Student: What are the two sequences?

Tutor: The target is a DUF3786 domain-containing protein from Bacillota, possibly just one domain of it: MCSKNQNAFLKAVKEFSARDPQEMAELSGAAFKENIFCIQYCGLPLTISHPGGEFSFQQAGKNFKIPEPTQEEKVVILQYLTSASGLPVRGQWLSFLDLRGGQLHWHPFQKEALEPLAQGYFNRREKFLELGKQHGGNIYEKGDAGIIIPALPRLPLAFVLWEGGDEFPPRSMILFDTVSESYLTTAGLYVLAIQVLIRIWFPGDTRFASRP

The starting design is a 71-residue minibinder: MSEKLKLLKETAREVVYYNLIRKSMDYIIDHVEKGYLEELLKVFEELKDEAEGDNKKIAEKYIKKIKKKLQ

In silico complex, binder last:
């Protein structure tokens, strides 16, 4: 067991447990009833108990298995709920570099997210879109293939591929609604983007997450 | 205090939440100016004093790394 993830989760739960759940639901766009948050995460119905912080996906009976949330997914979702601003989605997009402090994380973001996405789905844009749609995605008309994922109720993420050519390698981009910085720090957005990427397009791949 | 410094301090405090951010912090420590390293050291000393268990060990790791870079 990786104790680093255990301590982070316990700290996030403590902060979450101390907040008024009715206020968190109102500000985050989650539903709250009988000590249970109901929230859509990547198009999947997820419940989270309050104050305990117990996560459960509601299985959809689909042809694919819904993996349990990772420790980092749990932490970032708890921070989303705890820090929610209540501000509405704007429908306008920022690149990662446009975020406050995006430059600080840019090199690792390229290596851990953008390059693997572009390379892993090179010549596979139909599969890329299919998997995104399974997670509630809607086509985004940008690049060679683009899709908007409803990651959290007020935190959509856009994923875009360019397949490149003879002189240019494949590229990708992840875009954030302009409201995103009112819900999570740039570090949180970095983590959310990578966790969503792994869940949808690289399920079972341990390269991106710290795990035992 | 500058905006860059605020963001660096914020990032440093995030390392106790996310393993993925530790890769960013490693890169930052390797490339940021010495004056910022001294400020980051103060943050990790505070985290060490506040933390228990593995979070304390994480803070101690970064203190050691930063002190080595400052030599």
């Amino acid at each position: 067991m990786c104790s680093k993830n255990q301590n982070a989760f316990l700290k996030a739960v403590k902060e979450f447990s101390a907040r008024d759940p009715q206020e968190m639901a109102e500000l985050s766009g989650a539903a709250f009833k009988e000590n249970i948050f109901c929230i859509q995460y990547c198009g999947l119905p997820l419940t989270i108990s309050h104050p305990g912080g117990e996560f459960s996906f509601q299985q959809a009976g689909k042809n694919f298995k819904i993996p349990e949330p990772t420790q980092e997914e749990k932490v970032v979702i708890l921070q989303y709920l705890t820090s929610a601003s209540g501000l509405p989605v704007r429908g306008q997009w920022l690149s990662f570099l446009d975020l406050r402090g995006g430059q600080l994380h840019w090199h690792p973001f390229q290596k851990e997210a953008l390059e693997p996405l572009a390379q892993g789905y090179f010549n596979r844009r139909e599969k890329f879109l299919e998997l995104g749609k399974q997670h509630g995605g809607n086509i985004y008309e940008k690049g060679d293939a683009g899709i908007i994922i409803p990651a959290l109720p007020r935190l959509p993420l856009a994923f875009v591929l360019w397949e490149g050519g003879d002189e240019f390698p494949p590229r990708s981009m992840i875009l954030f609604d302009t409201v995103s910085e009112s819900y999570l720090t740039t570090a949180g957005l970095y983590v959310l983007a990578i966790q969503v990427l792994i869940r949808i397009w690289f399920p079972g791949d341990t390269r991106f997450a710290s795990r035992p | 205090m500058s905006e860059k410094l605020k963001l660096l301090k914020e990032t440093a405090r995030e390392v106790v939440y996310y393993n993925l951010i530790r890769k960013s912090m490693d890169y930052i420590i390797d490339h940021v100016e010495k004056g910022y390293l001294e400020e980051l050291l103060k943050v990790f000393e505070e985290l060490k004093d506040e933390a228990e268990g593995d979070n304390k060990k994480i803070a101690e790791k970064y203190i050691k790394k930063i002190k080595k870079k400052l030599q």

Nothing here has been made or tested, so structures and outcomes alike are predictions.

Student: Where does the binder sit?

Tutor: Its first two helices and their connecting loop lie against a mostly helical site. Binder Tyr17, Tyr18, Leu20 and Ile21 cover a patch including target Val75, Tyr190 and Val191, bordered by Lys11, Glu72 and Gln79. Further along, binder Glu3 and Lys23 form salt bridges with target Arg100 and Glu112. Each mutant is built on, and compared with, the best binder so far: the incumbent.

Student: What does p.Glu3Ser + p.Ile58Tyr do?

Tutor: By the model, this mutant is less likely to bind. Ser3 loses the salt bridge to target Arg100, while Tyr58, in helix 4, gains contact with target Lys4. The lost charge pair may be the cost, though neither substitution is isolated.

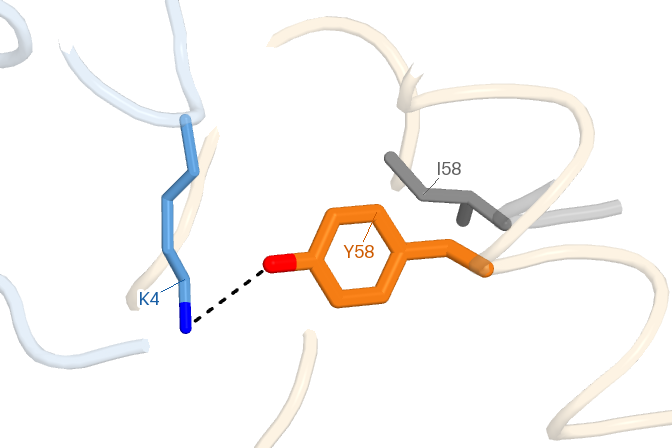
Binder p.Ile58Tyr near target Lys4, with the old side chain gray, the new one orange and target residues blue. Here and below, any dashes link polar atoms that lie close in one sampled model; some don't hold up in repeat predictions, and the text doesn't count them.

Student: And p.Ile58Val?

Tutor: The predicted chance of binding is about the same. Neither side chain touches the target steadily, so trimming a methyl group probably matters little.

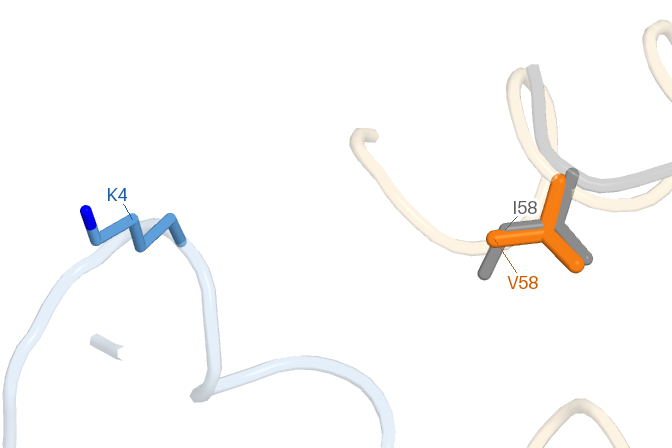
Binder p.Ile58Val near target Lys4.

Student: What about p.Tyr18His + p.Leu20Asp?

Tutor: It is far less likely to bind, and the model cannot place it reliably. Tyr18 lay against target Val75, Val76 and Val191, and Leu20 against Tyr190, Val191 and Ile194. Smaller, more polar residues may suit this greasy surface poorly, and Asp20 could repel target Glu72.

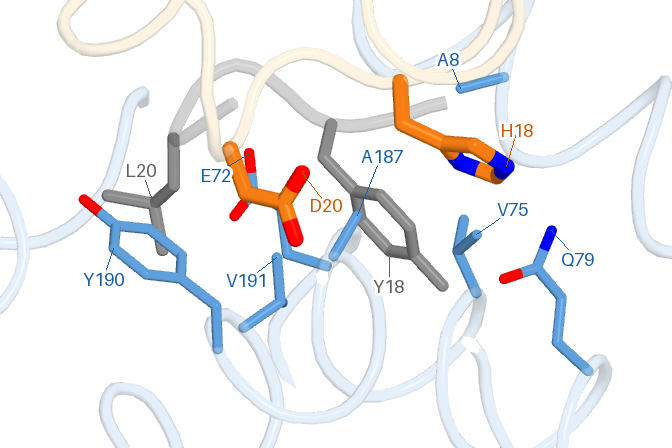
Binder p.Tyr18His + p.Leu20Asp overlaid on the incumbent's pose, near target Glu72, Val75 and Val191.

Student: How does p.Leu8Phe + p.Leu20Ile + p.Ile28Thr fare?

Tutor: The model rates it less likely to bind. Phe8 and Thr28 both still meet target Leu104. Ile20 keeps target Tyr190 and Ile194 but loses Val191 and the backbone hydrogen bond to Glu72. Branching near the backbone may fit this loop poorly, though the other substitutions could contribute.

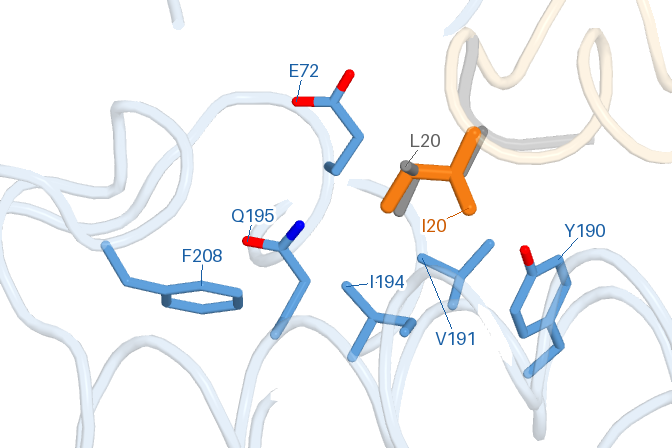
Binder p.Leu20Ile near target Glu72, Tyr190, Val191 and Ile194.

Student: What happens with p.Glu10Ile, in helix 1?

Tutor: Modelled binding is essentially unchanged. Glu10 only grazes target Arg100 and Ile10 makes no lasting contact, so little seems to be at stake.

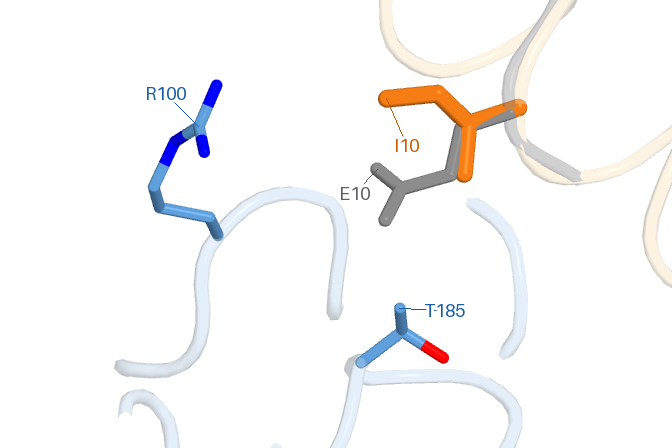
Binder p.Glu10Ile near target Arg100 and Thr185.

Student: And p.Tyr18Phe + p.Asn19Thr?

Tutor: By the model, it is about as likely to bind. Phe18 keeps the ring's packing but lacks the hydroxyl that bonded to target Gln79. Thr19 adds hydrogen bonds to target Asn5 and Glu72, and binder Leu20 gains a backbone bond to target Tyr190. Either the hydroxyl is dispensable or these gains offset it.

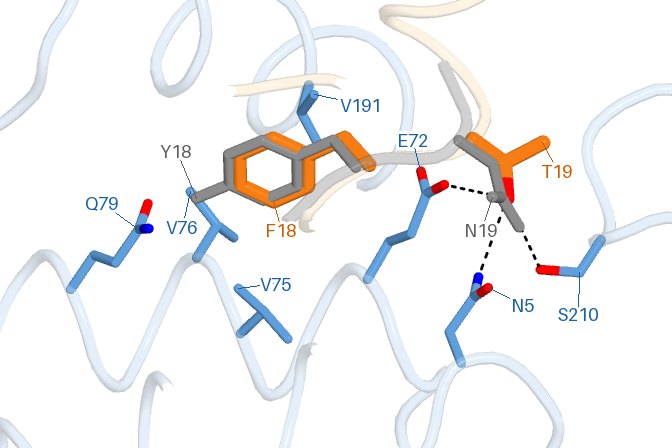
Binder p.Tyr18Phe + p.Asn19Thr near target Asn5, Glu72, Val75 and Gln79.

Student: What of p.Glu3Ile + p.Tyr18Met?

Tutor: Binding becomes less likely in the model. The bridge to target Arg100 goes, and Met18 touches target Lys11 and Gln79 but none of the valines. The binder shifts, its loop losing contacts with target Glu72 and its Lys23 nearing the like-charged target Arg211. A flexible chain may anchor less well than a ring, but Ile3 could share the blame.

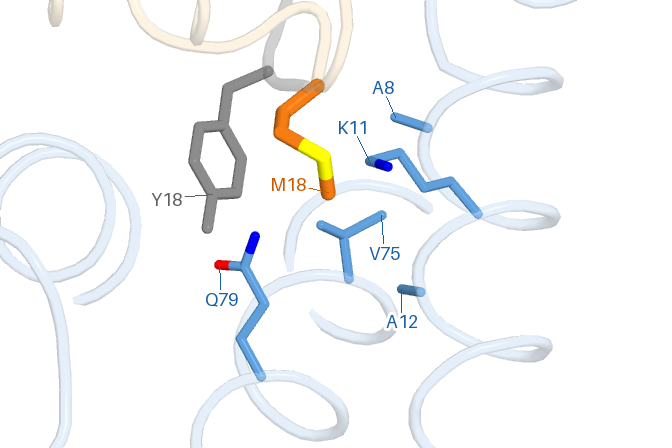
Binder p.Tyr18Met near target Lys11, Val75 and Gln79, with the incumbent overlaid on the new pose.

Student: How about p.Leu8Ile + p.Glu52Asp?

Tutor: The prediction hardly moves. Ile8 rests on target Leu104 as leucine did, and loop residue 52 merely brushes target Asn5 instead of Asn7. Both substitutions conserve the side chain's chemistry.

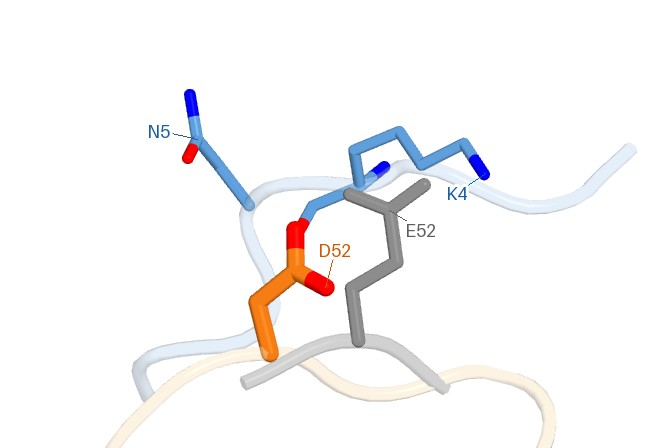
Binder p.Glu52Asp near target Lys4 and Asn5.

Student: What comes of p.Glu10Tyr + p.Tyr17Arg + p.Arg22Lys?

Tutor: This mutant is predicted to be far less likely to bind, and has no dependable pose. Positions 10 and 22 had little or no contact, whereas Tyr17 lay against target Lys11, Val75 and Gln79 and hydrogen-bonded to Glu15. Arginine beside that lysine could bring repulsion.

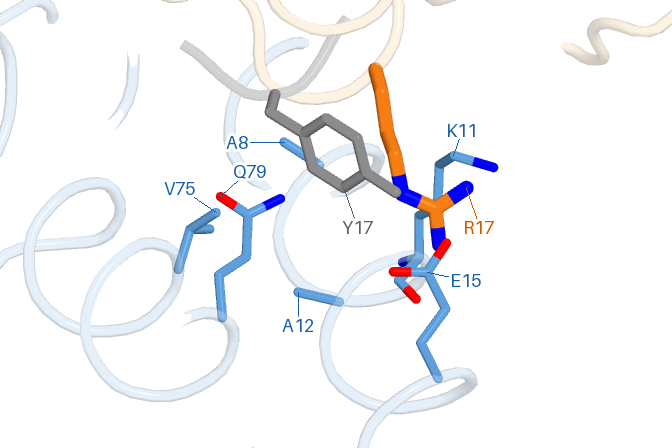
Binder p.Tyr17Arg overlaid on the incumbent's pose, near target Lys11, Glu15 and Gln79.

Student: And p.Tyr17Arg + p.Arg22Lys + p.Ser24Lys?

Tutor: Again the model finds binding far less likely and settles on no arrangement. Arg17 remains a suspect, though Lys22 also appears in both mutants. In addition, a long lysine replaces the small Ser24, which hydrogen-bonded to target His105.

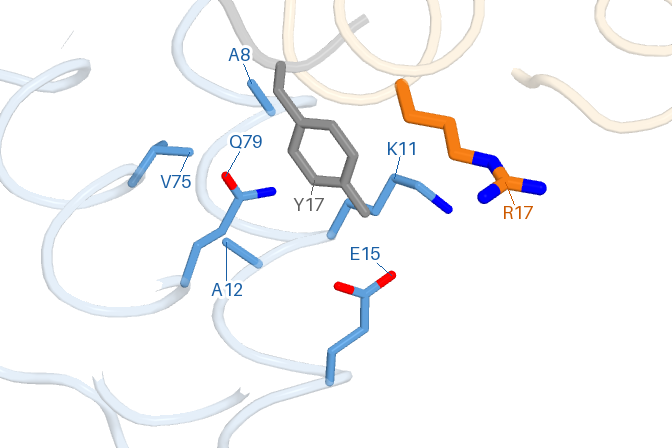
Binder p.Tyr17Arg overlaid on the incumbent's pose, near target Lys11, Val75 and Gln79.

Student: What does p.Val16Phe + p.Asn55His do?

Tutor: It leaves the modelled likelihood of binding much as it was. Phe16 gives up valine's contact with target Lys11 and only skims Ala8, while His55 sits more closely against target Asn7. The small loss and gain may cancel.

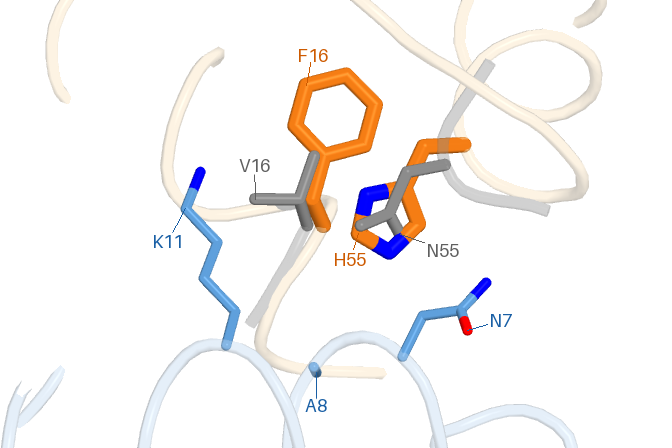
Binder p.Val16Phe + p.Asn55His near target Asn7, Ala8 and Lys11.

Student: How does p.Tyr17Glu + p.Leu20His fare?

Tutor: It is more likely to bind, by the model, and becomes the incumbent. Glu17 trades the ring's packing for a salt bridge with target Lys11 and a hydrogen bond to Gln79. His20 loses target Val191, but keeps Tyr190 and Ile194 and adds a hydrogen bond to Glu72. Both suit the patch's charged border, and either could be responsible.

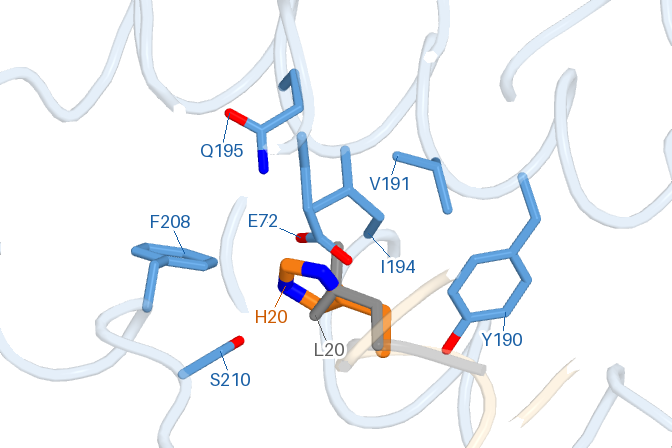
Binder p.Leu20His near target Glu72, Tyr190 and Ile194.

Student: What about p.His20Leu + p.Ile21Thr + p.Val43Tyr?

Tutor: The model makes this one more likely to bind, so it takes over, with Glu17 retained. The restored Leu20 now lies on target Ala187 and Val191, away from Glu72. Thr21 keeps isoleucine's contacts with target His105, Ala187 and Tyr190, and position 43, in helix 3, stays clear of the target. Binder Glu14 gains a hydrogen bond to target Thr185, while binder Tyr18 loses its bond to target Gln79 and contact with Ala187 and Val191. The interface seems to resettle, and no single substitution can be credited.

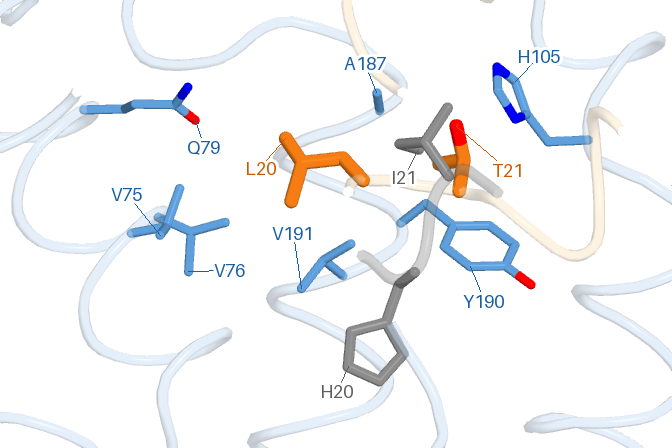
Binder p.His20Leu + p.Ile21Thr near target His105, Ala187, Tyr190 and Val191, with the previous binder overlaid on the new pose.

Student: And p.Arg22Pro, at the start of helix 2?

Tutor: Binding is more likely in the model, and this mutant is carried forward. Arg22 touched target Pro212, whereas Pro22 has no steady partner. Binder Tyr27 gains target Pro108, and binder Glu14 loses target Ala187. These contacts do not clearly explain the gain. Proline often suits a helix's first turn and may stiffen the junction with the loop.

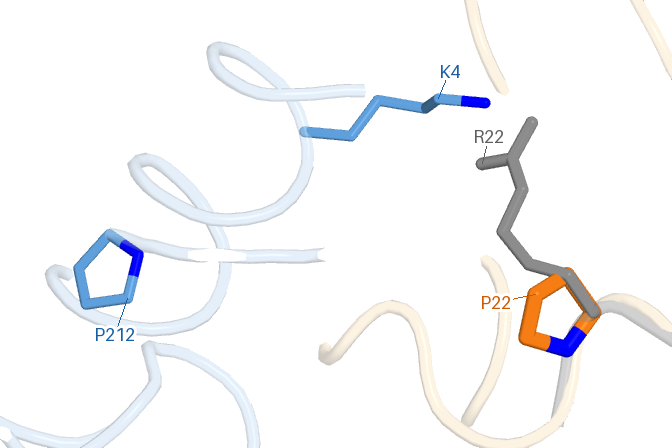
Binder p.Arg22Pro near target Lys4 and Pro212.

Student: What happens with p.Leu8Phe + p.Glu17Lys + p.Lys61Leu?

Tutor: The predicted chance of binding falls sharply, and no trustworthy pose emerges. Lys17 turns the charge pair with target Lys11 into a probable repulsion, echoing the Arg17 mutants. Phe8 also adds bulk where leucine met target Leu104. Leu61 removes a positive charge near target Lys4, but any benefit is hidden.

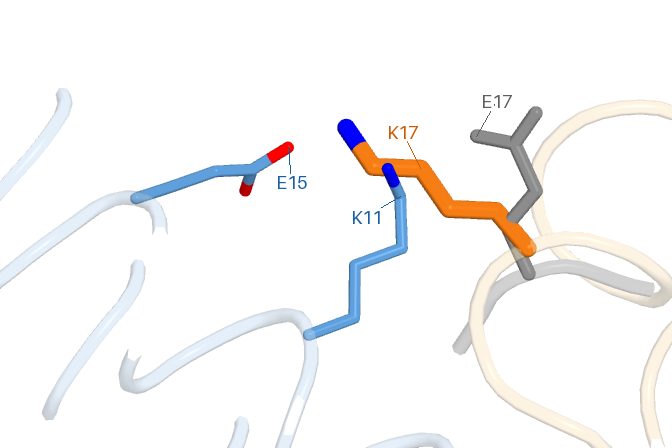
Binder p.Glu17Lys overlaid on the incumbent's pose, near target Lys11 and Glu15.

Student: How about p.Tyr18Ala + p.Lys23Gly?

Tutor: By the model, it is far less likely to bind. In the incumbent, Tyr18 lies against target Lys11 and Val75 and hydrogen-bonds to Glu15, while Ala18 scarcely reaches the surface. Gly23 gives up the salt bridge to target Glu112 and may loosen helix 2. Both losses plausibly matter.

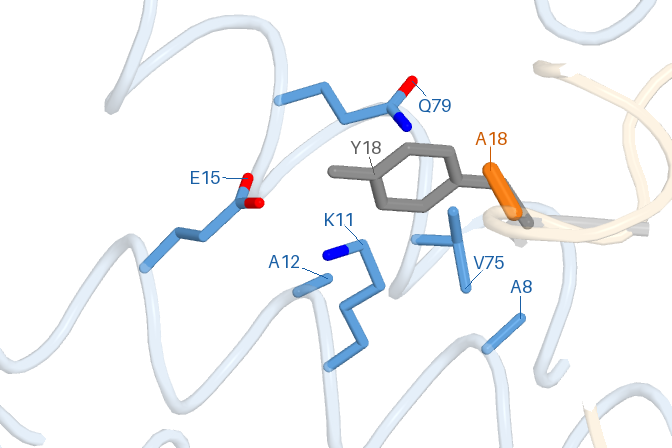
Binder p.Tyr18Ala near target Lys11, Glu15, Val75 and Gln79.

Student: What of p.Asn19Gly, in the loop?

Tutor: The model sees no real difference in the chance of binding. The hydrogen bond to target Asn5 disappears, and binder Ile58 and Lys61 move away from target Lys4. That bond may be worth little, or separating the two lysines may compensate.

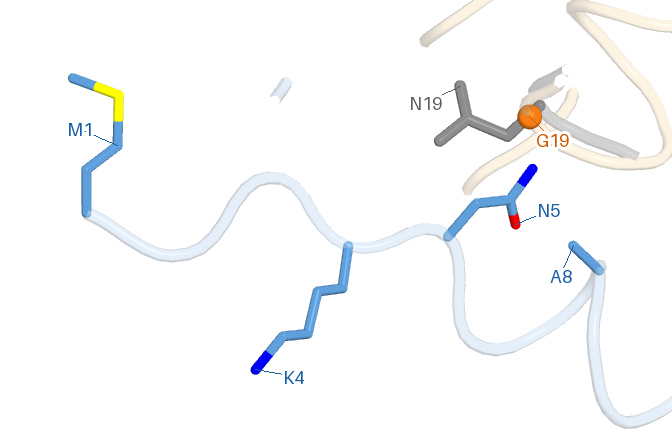
Binder p.Asn19Gly near target Lys4, Asn5 and Ala8.

Student: And p.Glu17Gln + p.Ser24Lys?

Tutor: This mutant is far less likely to bind, by the model, and its placement is uncertain. Neutral Gln17 cannot form the salt bridge with target Lys11, and Lys24 may be too bulky for serine's place against target His105. Uncharged Tyr17 allowed a pose earlier, which casts some suspicion on Lys24.

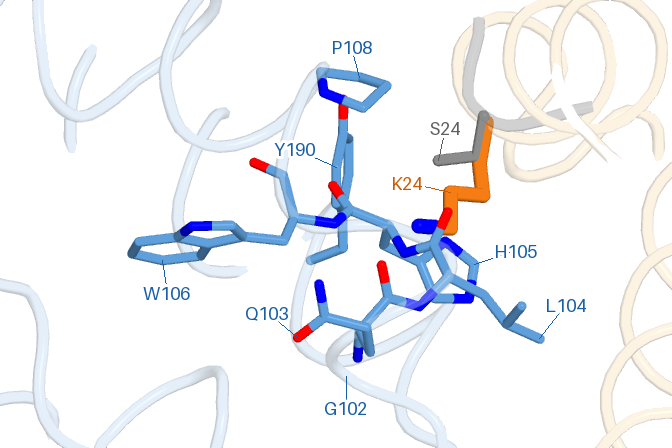
Binder p.Ser24Lys overlaid on the incumbent's pose, near target Leu104, His105 and Pro108.

Student: Which design comes out best overall?

Tutor: The one carrying p.Tyr17Glu + p.Ile21Thr + p.Arg22Pro + p.Val43Tyr: MSEKLKLLKETAREVVEYNLTPKSMDYIIDHVEKGYLEELLKYFEELKDEAEGDNKKIAEKYIKKIKKKLQ

By the model, it is far more likely to bind than the starting design, and its interface is predicted with confidence.

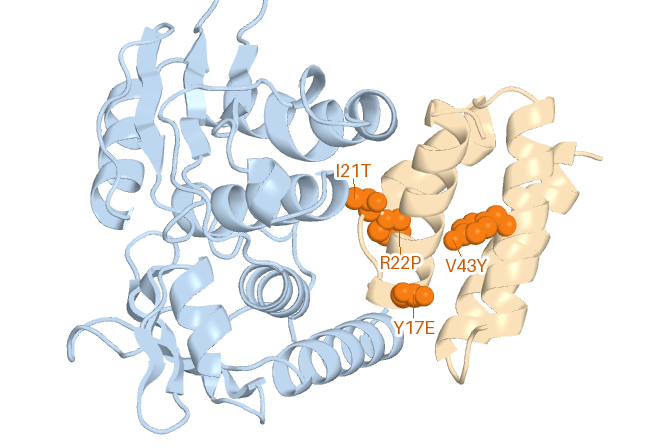
The whole final complex, with the target pale blue, the binder pale orange and side chains that differ from the start as orange spheres.

Student: So what does this target want from a binder?

Tutor: The predictions favor an acid at binder position 17 facing target Lys11, an aromatic ring at 18 over target Val75, and leucine at 20 against target Ala187 and Val191, though histidine is also accommodated there. Thr21 and a small, hydrogen-bonding Ser24 meet target His105, with proline at 22 starting the helix. Around this core, they favor an aliphatic residue at 8 on target Leu104, and keeping Glu3 and Lys23 paired with target Arg100 and Glu112. Positions 10, 16, 19, 52 and 55 look more forgiving.

They disfavor a positive charge at 17, losing the benzene ring at 18, aspartate or isoleucine at 20, and lysine at 24. Those warnings all come from combined substitutions, so each remains an inference.